The surface that the binder covered was built around two strands of the target, a DUF4258 domain-containing protein from Gemmatimonadota. It mixed acidic side chains with aromatic and aliphatic ones, and offered backbone groups for hydrogen bonding.

Target sequence: MGFSEAKRVVVAALRKGNFEHEARETLAEKNLLAVGDVDASEVAGLVLKTRSEDYGESPHHWDQSVVVHTFTPTVREERWYIKVYFVETDGEDRKAMFISVHRAGD

Starting minibinder, 74 residues: MAVRRYPRVTEEEFFKKADELKEEIKKRGSDARVMTAFRPLPDGSERLSLYVVKSKGGNPRIIPAFGFEVVKER

Folding the sequences together gives this model.
């Protein structure tokens, strides 16, 4: 899954409310979406403003076969860090699992 | 509005249920994993979910096992 598809899928998941957050241990990476400091529409906007040079992929900590998608846009002079991966459910669109949503200096 | 009802539990009860599910999977000889996930609710509580992860590679396939609500006070 490349940048354009990952961007499209995560934005769709945010708009449909088809997302959850990883366990509390991962909130040590600061997840402003999970605590309600930003909403899903704001995060979708941040992802949409991400350029290809601000996108990356990395393996998940506990499963190397899981691709973690990283979006690091700068919007209104603030750098954001968004980490997410996808899971599949029965017969439905892919669910987004957020690991991290925060600004630089958080 | 059709809202799925979830049992209310403490965090301790939620993780105990997660451990029981892990033990059951191990006893059956399965290599499946248990994933815990959450979503905050507007009333300040959290919806917590236990999933069984059935596949390796690519996007993991998850199967709902249990859902709960935990009341948080801030």
């Amino acid at each position: 899954m490349g940048f354009s598809e990952a961007k499209r899928v995560v934005v769709a998941a945010l708009r449909k409310g088809n997302f959850e957050h990883e366990a509390r241990e991962t909130l040590a990476e600061k997840n402003l979406l999970a605590v309600g400091d930003v909403d899903a529409s704001e995060v979708a906007g941040l992802v949409l403003k991400t350029r290809s040079e601000d996108y990356g992929e990395s393996p998940h900590h506990w499963d190397q076969s899981v691709v973690v998608h990283t979006f690091t846009p700068t919007v209104r002079e603030e750098r954001w860090y968004i980490k997410v991966y996808f899971v599949e459910t029965d017969g439905e669109d892919r669910k987004a699992m957020f690991i991290s949503v925060h600004r630089a200096g958080d | 509005m059709a809202v799925r009802r979830y049992p209310r539990v403490t965090e301790e009860e939620f993780f105990k249920k997660a451990d029981e599910l892990k033990e059951e999977i191990k006893k059956r000889g399965s290599d499946a994993r248990v994933m815990t996930a959450f979503r905050p609710l507007p009333d300040g509580s959290e919806r917590l979910s236990l999933y069984v992860v059935k596949s390796k590679g690519g996007n993991p396939r998850i199967i709902p096992a249990f859902g709960f609500e935990v009341v948080k006070e801030r």

Every structure and binding outcome here came from a prediction model, and none was measured.

At the start, the binder's first strand met the target around Glu20 to Ala23 and reached Trp62 and Tyr85, while its third strand paired with the target at Glu88. Each variant was made from, and compared with, the best design so far, the incumbent.

Mutating Pro60 to Lys in the binder's third strand was predicted to be deleterious. Proline had rested against target Val66 and Val87 and made a backbone hydrogen bond with Glu88. With lysine, the model could not place the binder reliably, perhaps because a long, charged side chain suited those valines poorly.

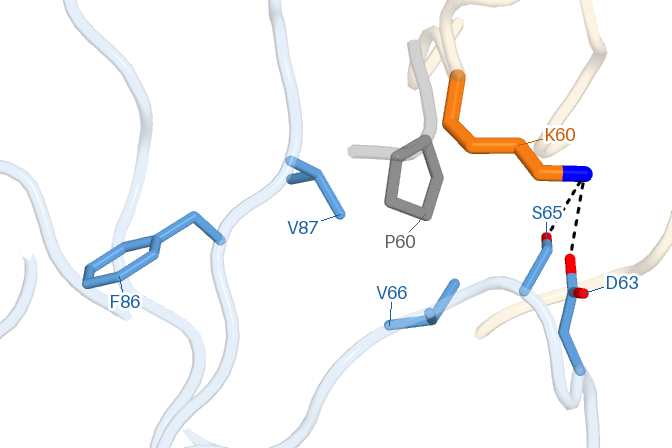
Pro60 to Lys near target Val66 and Val87, with the old side chain gray, the new one orange and target residues blue. Here and below, any dashes link polar atoms that lie close in one sampled model; the discussion ignores those that don't recur across predictions.

Next door, Arg61 to Tyr was predicted to be neutral. A salt bridge with target Asp90 gave way to packing against Glu88 and Thr89, while binder Lys22 and Asn59 picked up polar contacts with target Glu25 and Glu88. These changes may have offset one another. The incumbent kept arginine.

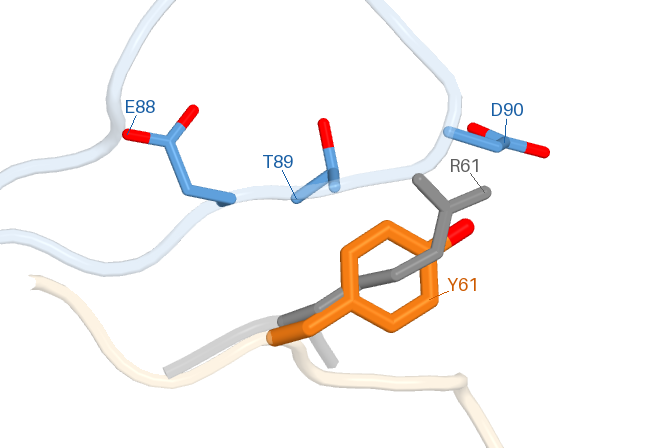
Arg61 to Tyr beside target Glu88, Thr89 and Asp90.

With Met35 to Arg and Thr36 to Ile in the first strand, predicted affinity fell sharply. Methionine had lain against target Trp62 and Tyr85, while threonine only grazed His21 to Ala23. No dependable binding arrangement emerged. A charge on that aromatic patch was a plausible cause, though the two mutations could not be separated.

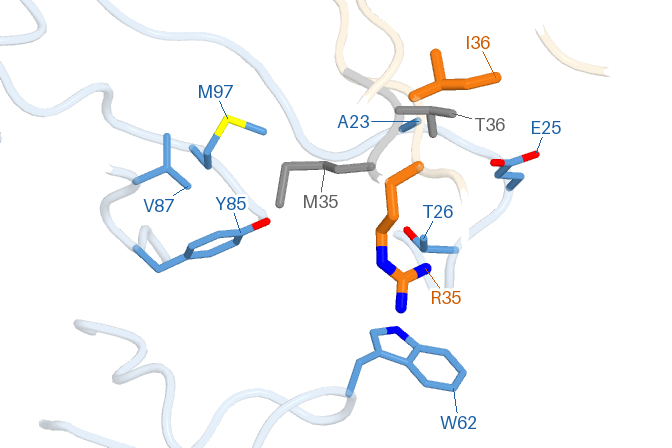
Met35 to Arg and Thr36 to Ile, with target Ala23, Trp62 and Tyr85.

Met35 to Asp, paired with Glu46 to Phe, gave a large predicted loss, and the binder's position became uncertain. Binder Glu46, in the second strand, had made no stable target contact, so suspicion fell on position 35, where a short carboxylate would poorly replace methionine's nonpolar packing.

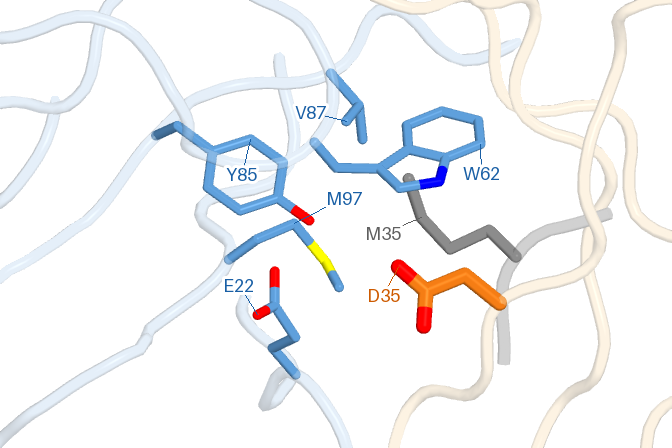
Met35 to Asp near target Trp62 and Tyr85.

Glu11 to Arg, in the binder's first helix, was predicted to be beneficial. Glutamate had no lasting contact, whereas arginine donated a hydrogen bond to the backbone of target Arg24. Reversing the charge may also have suited the acidic target residues nearby. This variant became the incumbent.

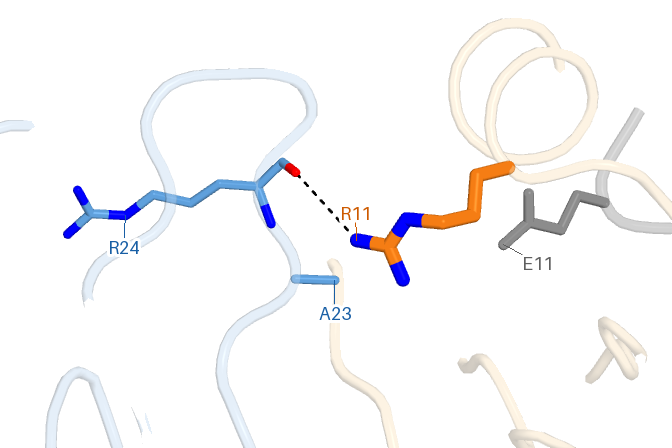
Glu11 to Arg beside target Ala23 and Arg24.

Combining Phe15 to Met with Thr36 to Pro made the binder far less likely to bind, by the model. In the incumbent, the helix residue Phe15 covered target Ala23, Arg24 and Glu25, and Thr36 hydrogen-bonded to Ala23 through both backbone and side chain. The variant had no convincing placement, and either mutation could have been responsible.

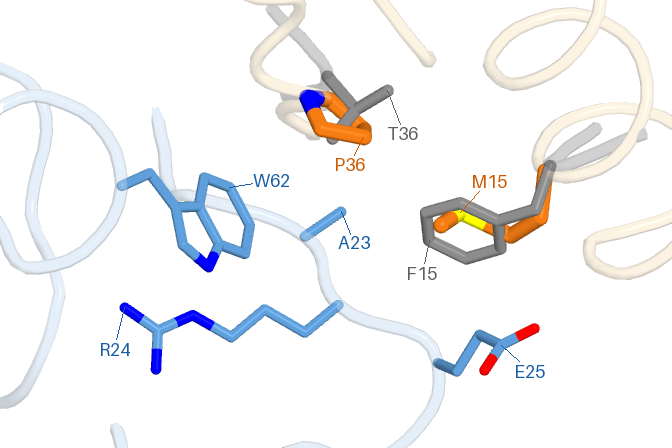
Thr36 to Pro and Phe15 to Met, with target Ala23, Arg24 and Glu25.

Ala37 to Met together with Arg39 to Asn was expected to hurt badly. Both sat in the first strand, where alanine had fitted against target Glu20, and arginine had formed a salt bridge with Glu20 and a hydrogen bond to the Phe19 backbone. The model found no reliable complex. Crowding at 37 and lost charge and reach at 39 were both possible reasons.

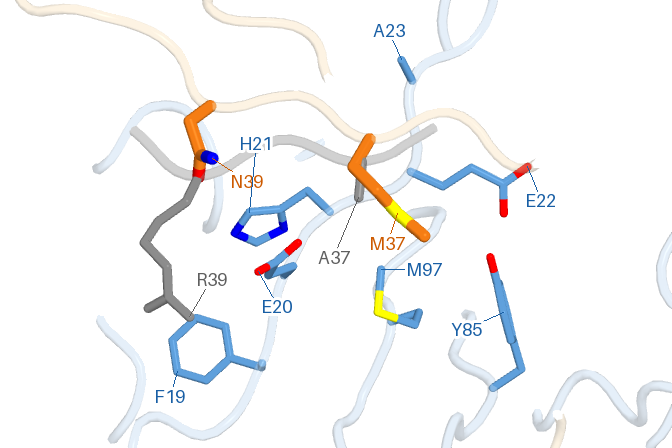
Ala37 to Met and Arg39 to Asn, with target Phe19, Glu20 and Met97.

Predicted affinity decreased with Phe15 to Met and Phe38 to Val. Met15 no longer held the target's Ala23 to Glu25 loop. Val38, in the first strand, kept the backbone bond to target His21 and touched Leu27, but gave up Glu22 and Ala34. Binder Arg11 also lost its hydrogen bond. Broad aromatic rings seemed to cover this region better than smaller side chains.

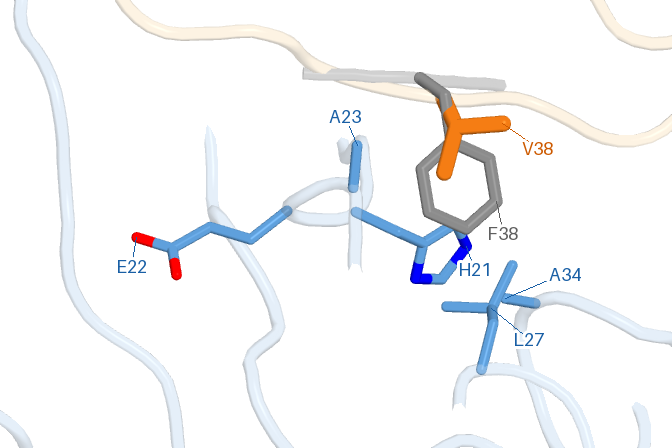
Phe38 to Val among target His21, Ala23, Leu27 and Ala34.

Ser49 to Thr with Pro60 to Ala brought a predicted gain. Position 49, in the second strand, only brushed target Glu20 before and after. Ala60 lost contact with target Val66 but kept Val87 and made backbone bonds with Phe86 as well as Glu88. Alanine has the amide hydrogen that proline lacks, so better strand pairing was a likely explanation, although neither mutation was tested alone. Both entered the incumbent.

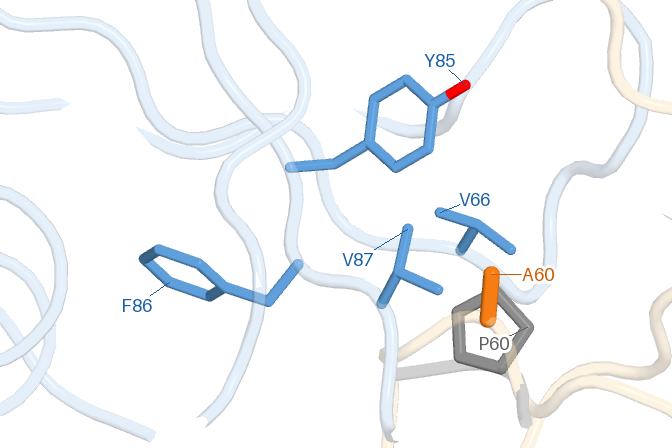
Pro60 to Ala beside target Val66, Phe86 and Val87.

Leu48 to Ile with Ala60 to Trp was predicted to be strongly deleterious. Binder position 48 stayed clear of the target. Tryptophan kept the strand pairing and reached target His60, Asp63, Val66 and Tyr85, but binder Arg11 and Phe15 lost their hold on the target's Ala23 and Arg24. The bulky ring may have shifted the binder, adding local contacts at the expense of distant ones.

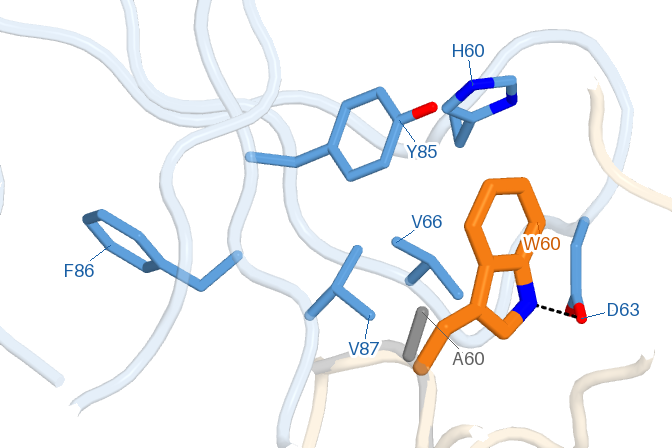
Ala60 to Trp among target His60, Asp63, Val66 and Tyr85.

A large predicted loss followed Ala37 to Leu and Phe38 to Ile, and the model could not settle on a complex. Alanine had been tucked against target Glu20 and Met97, while phenylalanine spanned His21 to Ala23 and Ala34. The pair may have overfilled one site and underfilled the next.

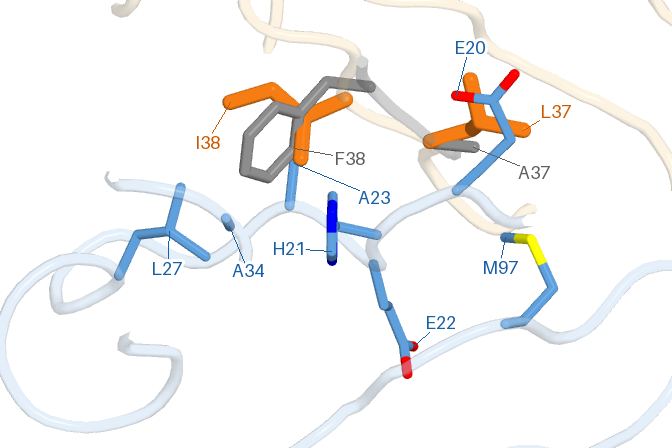
Phe38 to Ile and Ala37 to Leu, with target Glu20, His21, Ala34 and Met97.

Ala37 to Phe with Ile62 to Tyr was expected to hurt severely. Isoleucine, in the third strand, had packed against target Val87, and with both rings introduced the binder had no trustworthy placement. Every enlargement of Ala37 had fared badly, suggesting little room there, but each had come with a second mutation.

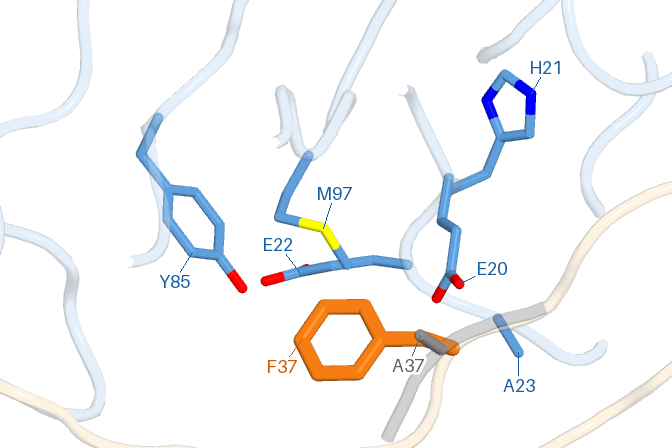
Ala37 to Phe near target Glu20 and Met97.

Phe38 to Ile and Leu48 to Glu lowered predicted affinity greatly. Like valine before it, Ile38 kept the backbone bond to target His21 and reached Leu27, but it lost packing on His21, Glu22 and Ala34. Binder Arg11 and Phe15 also slipped from target Ala23 and Arg24. Position 48 made no stable target contact, though an effect of glutamate on the binder's fold could not be excluded.

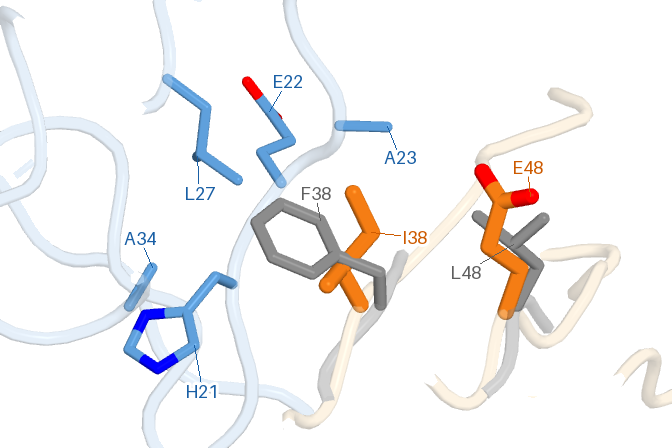
Phe38 to Ile and Leu48 to Glu, with target His21, Ala23, Leu27 and Ala34.

With Met35 to Ile and Thr36 to Pro, the binder was more likely to bind, by the model, and both mutations were carried forward. The contacts did not readily explain this. Ile35 kept target Tyr85 but lost Trp62, Val87 and Met97, while Pro36 retained only a backbone bond to Ala23. Binder Tyr51 gained target Met97, and Arg11 lost its hydrogen bond. The more rigid pair may have preorganized the strand. Proline was evidently acceptable in this setting, which cast suspicion on Phe15 to Met in the earlier pairing.

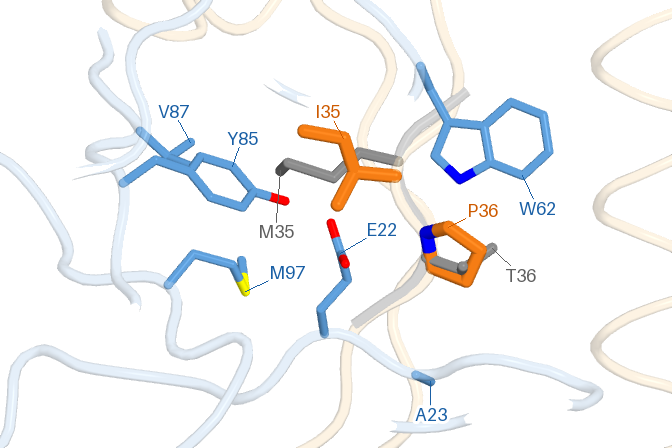
Met35 to Ile and Thr36 to Pro, with target Ala23, Trp62 and Tyr85.

Met1 to Arg and Arg5 to Tyr, in the binder's opening loop, left predicted affinity essentially unchanged. Methionine had only skimmed target Thr89, and neither new side chain engaged the target. The incumbent stood.

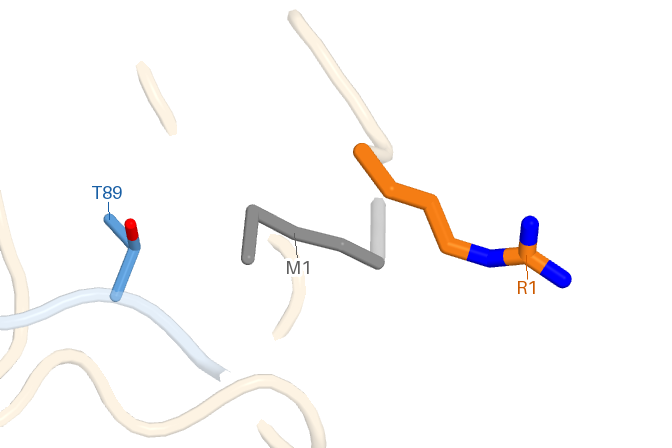
Binder Met1 to Arg near target Thr89.

Asn59 to Val with Ile62 to Ala, both in the third strand, produced a steep predicted loss. Valine gave up asparagine's hydrogen bond to target Glu88 but added packing on Val87. Alanine kept its backbone bond to Glu88 but lost the packing on Val87 and Thr89 that isoleucine made in this incumbent.

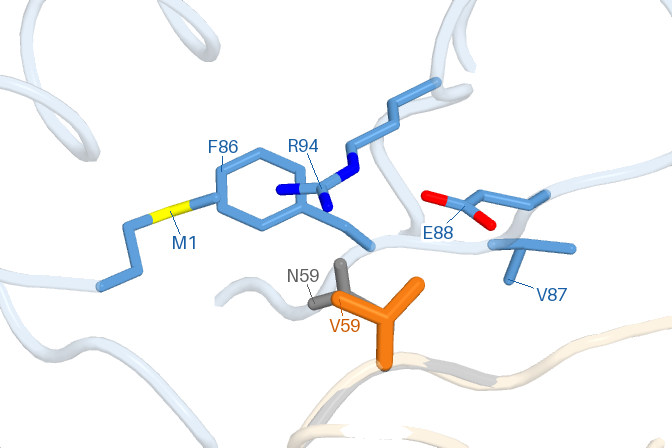
Asn59 to Val beside target Phe86, Val87 and Glu88.

Asn59 to Val alone was predicted to be neutral and was not retained. It made the same trade of a hydrogen bond for packing, and binder Arg39 gained a salt bridge with target Glu20. The preceding loss therefore pointed to Ile62 to Ala, probably because a methyl group could not cover target Val87 and Thr89.

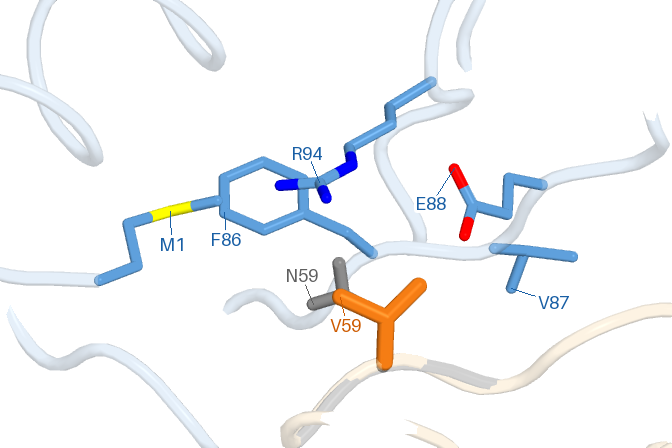
Asn59 to Val on its own, with target Phe86, Val87 and Glu88.

The best design carried Glu11 to Arg, Met35 to Ile, Thr36 to Pro, Ser49 to Thr and Pro60 to Ala. It was predicted to bind far better than the start, with a confidently modelled interface.

Final sequence: MAVRRYPRVTREEFFKKADELKEEIKKRGSDARVIPAFRPLPDGSERLTLYVVKSKGGNARIIPAFGFEVVKER

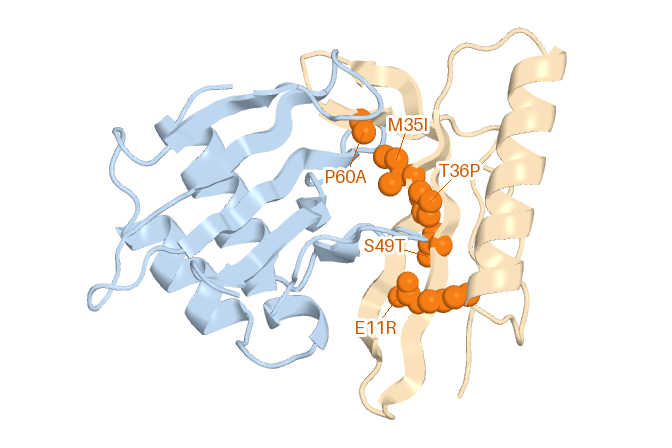
The final complex, with the target pale blue, the binder pale orange and side chains that differ from the start as orange spheres.

Overall, the predictions favored backbone pairing at two sites: binder positions 36 and 38 with target Ala23 and His21, and binder positions 60 and 62 with target Phe86 and Glu88. Around these bonds they favored aromatic rings at binder positions 15 and 38, a nonpolar side chain at 35 against target Tyr85, small residues at 37 and 60, and isoleucine at 62 over target Val87 and Thr89. Binder Arg39 and Tyr51 stayed beside target Glu20. Arginine was preferred to glutamate at binder position 11, although its hydrogen bond did not persist, while positions 59 and 61 tolerated the substitutions tried.

The predictions argued against charge at binder position 35, large side chains at 37 or 60, and smaller ones at 15, 38 or 62. Most of these lessons came from paired mutations and remained inferences.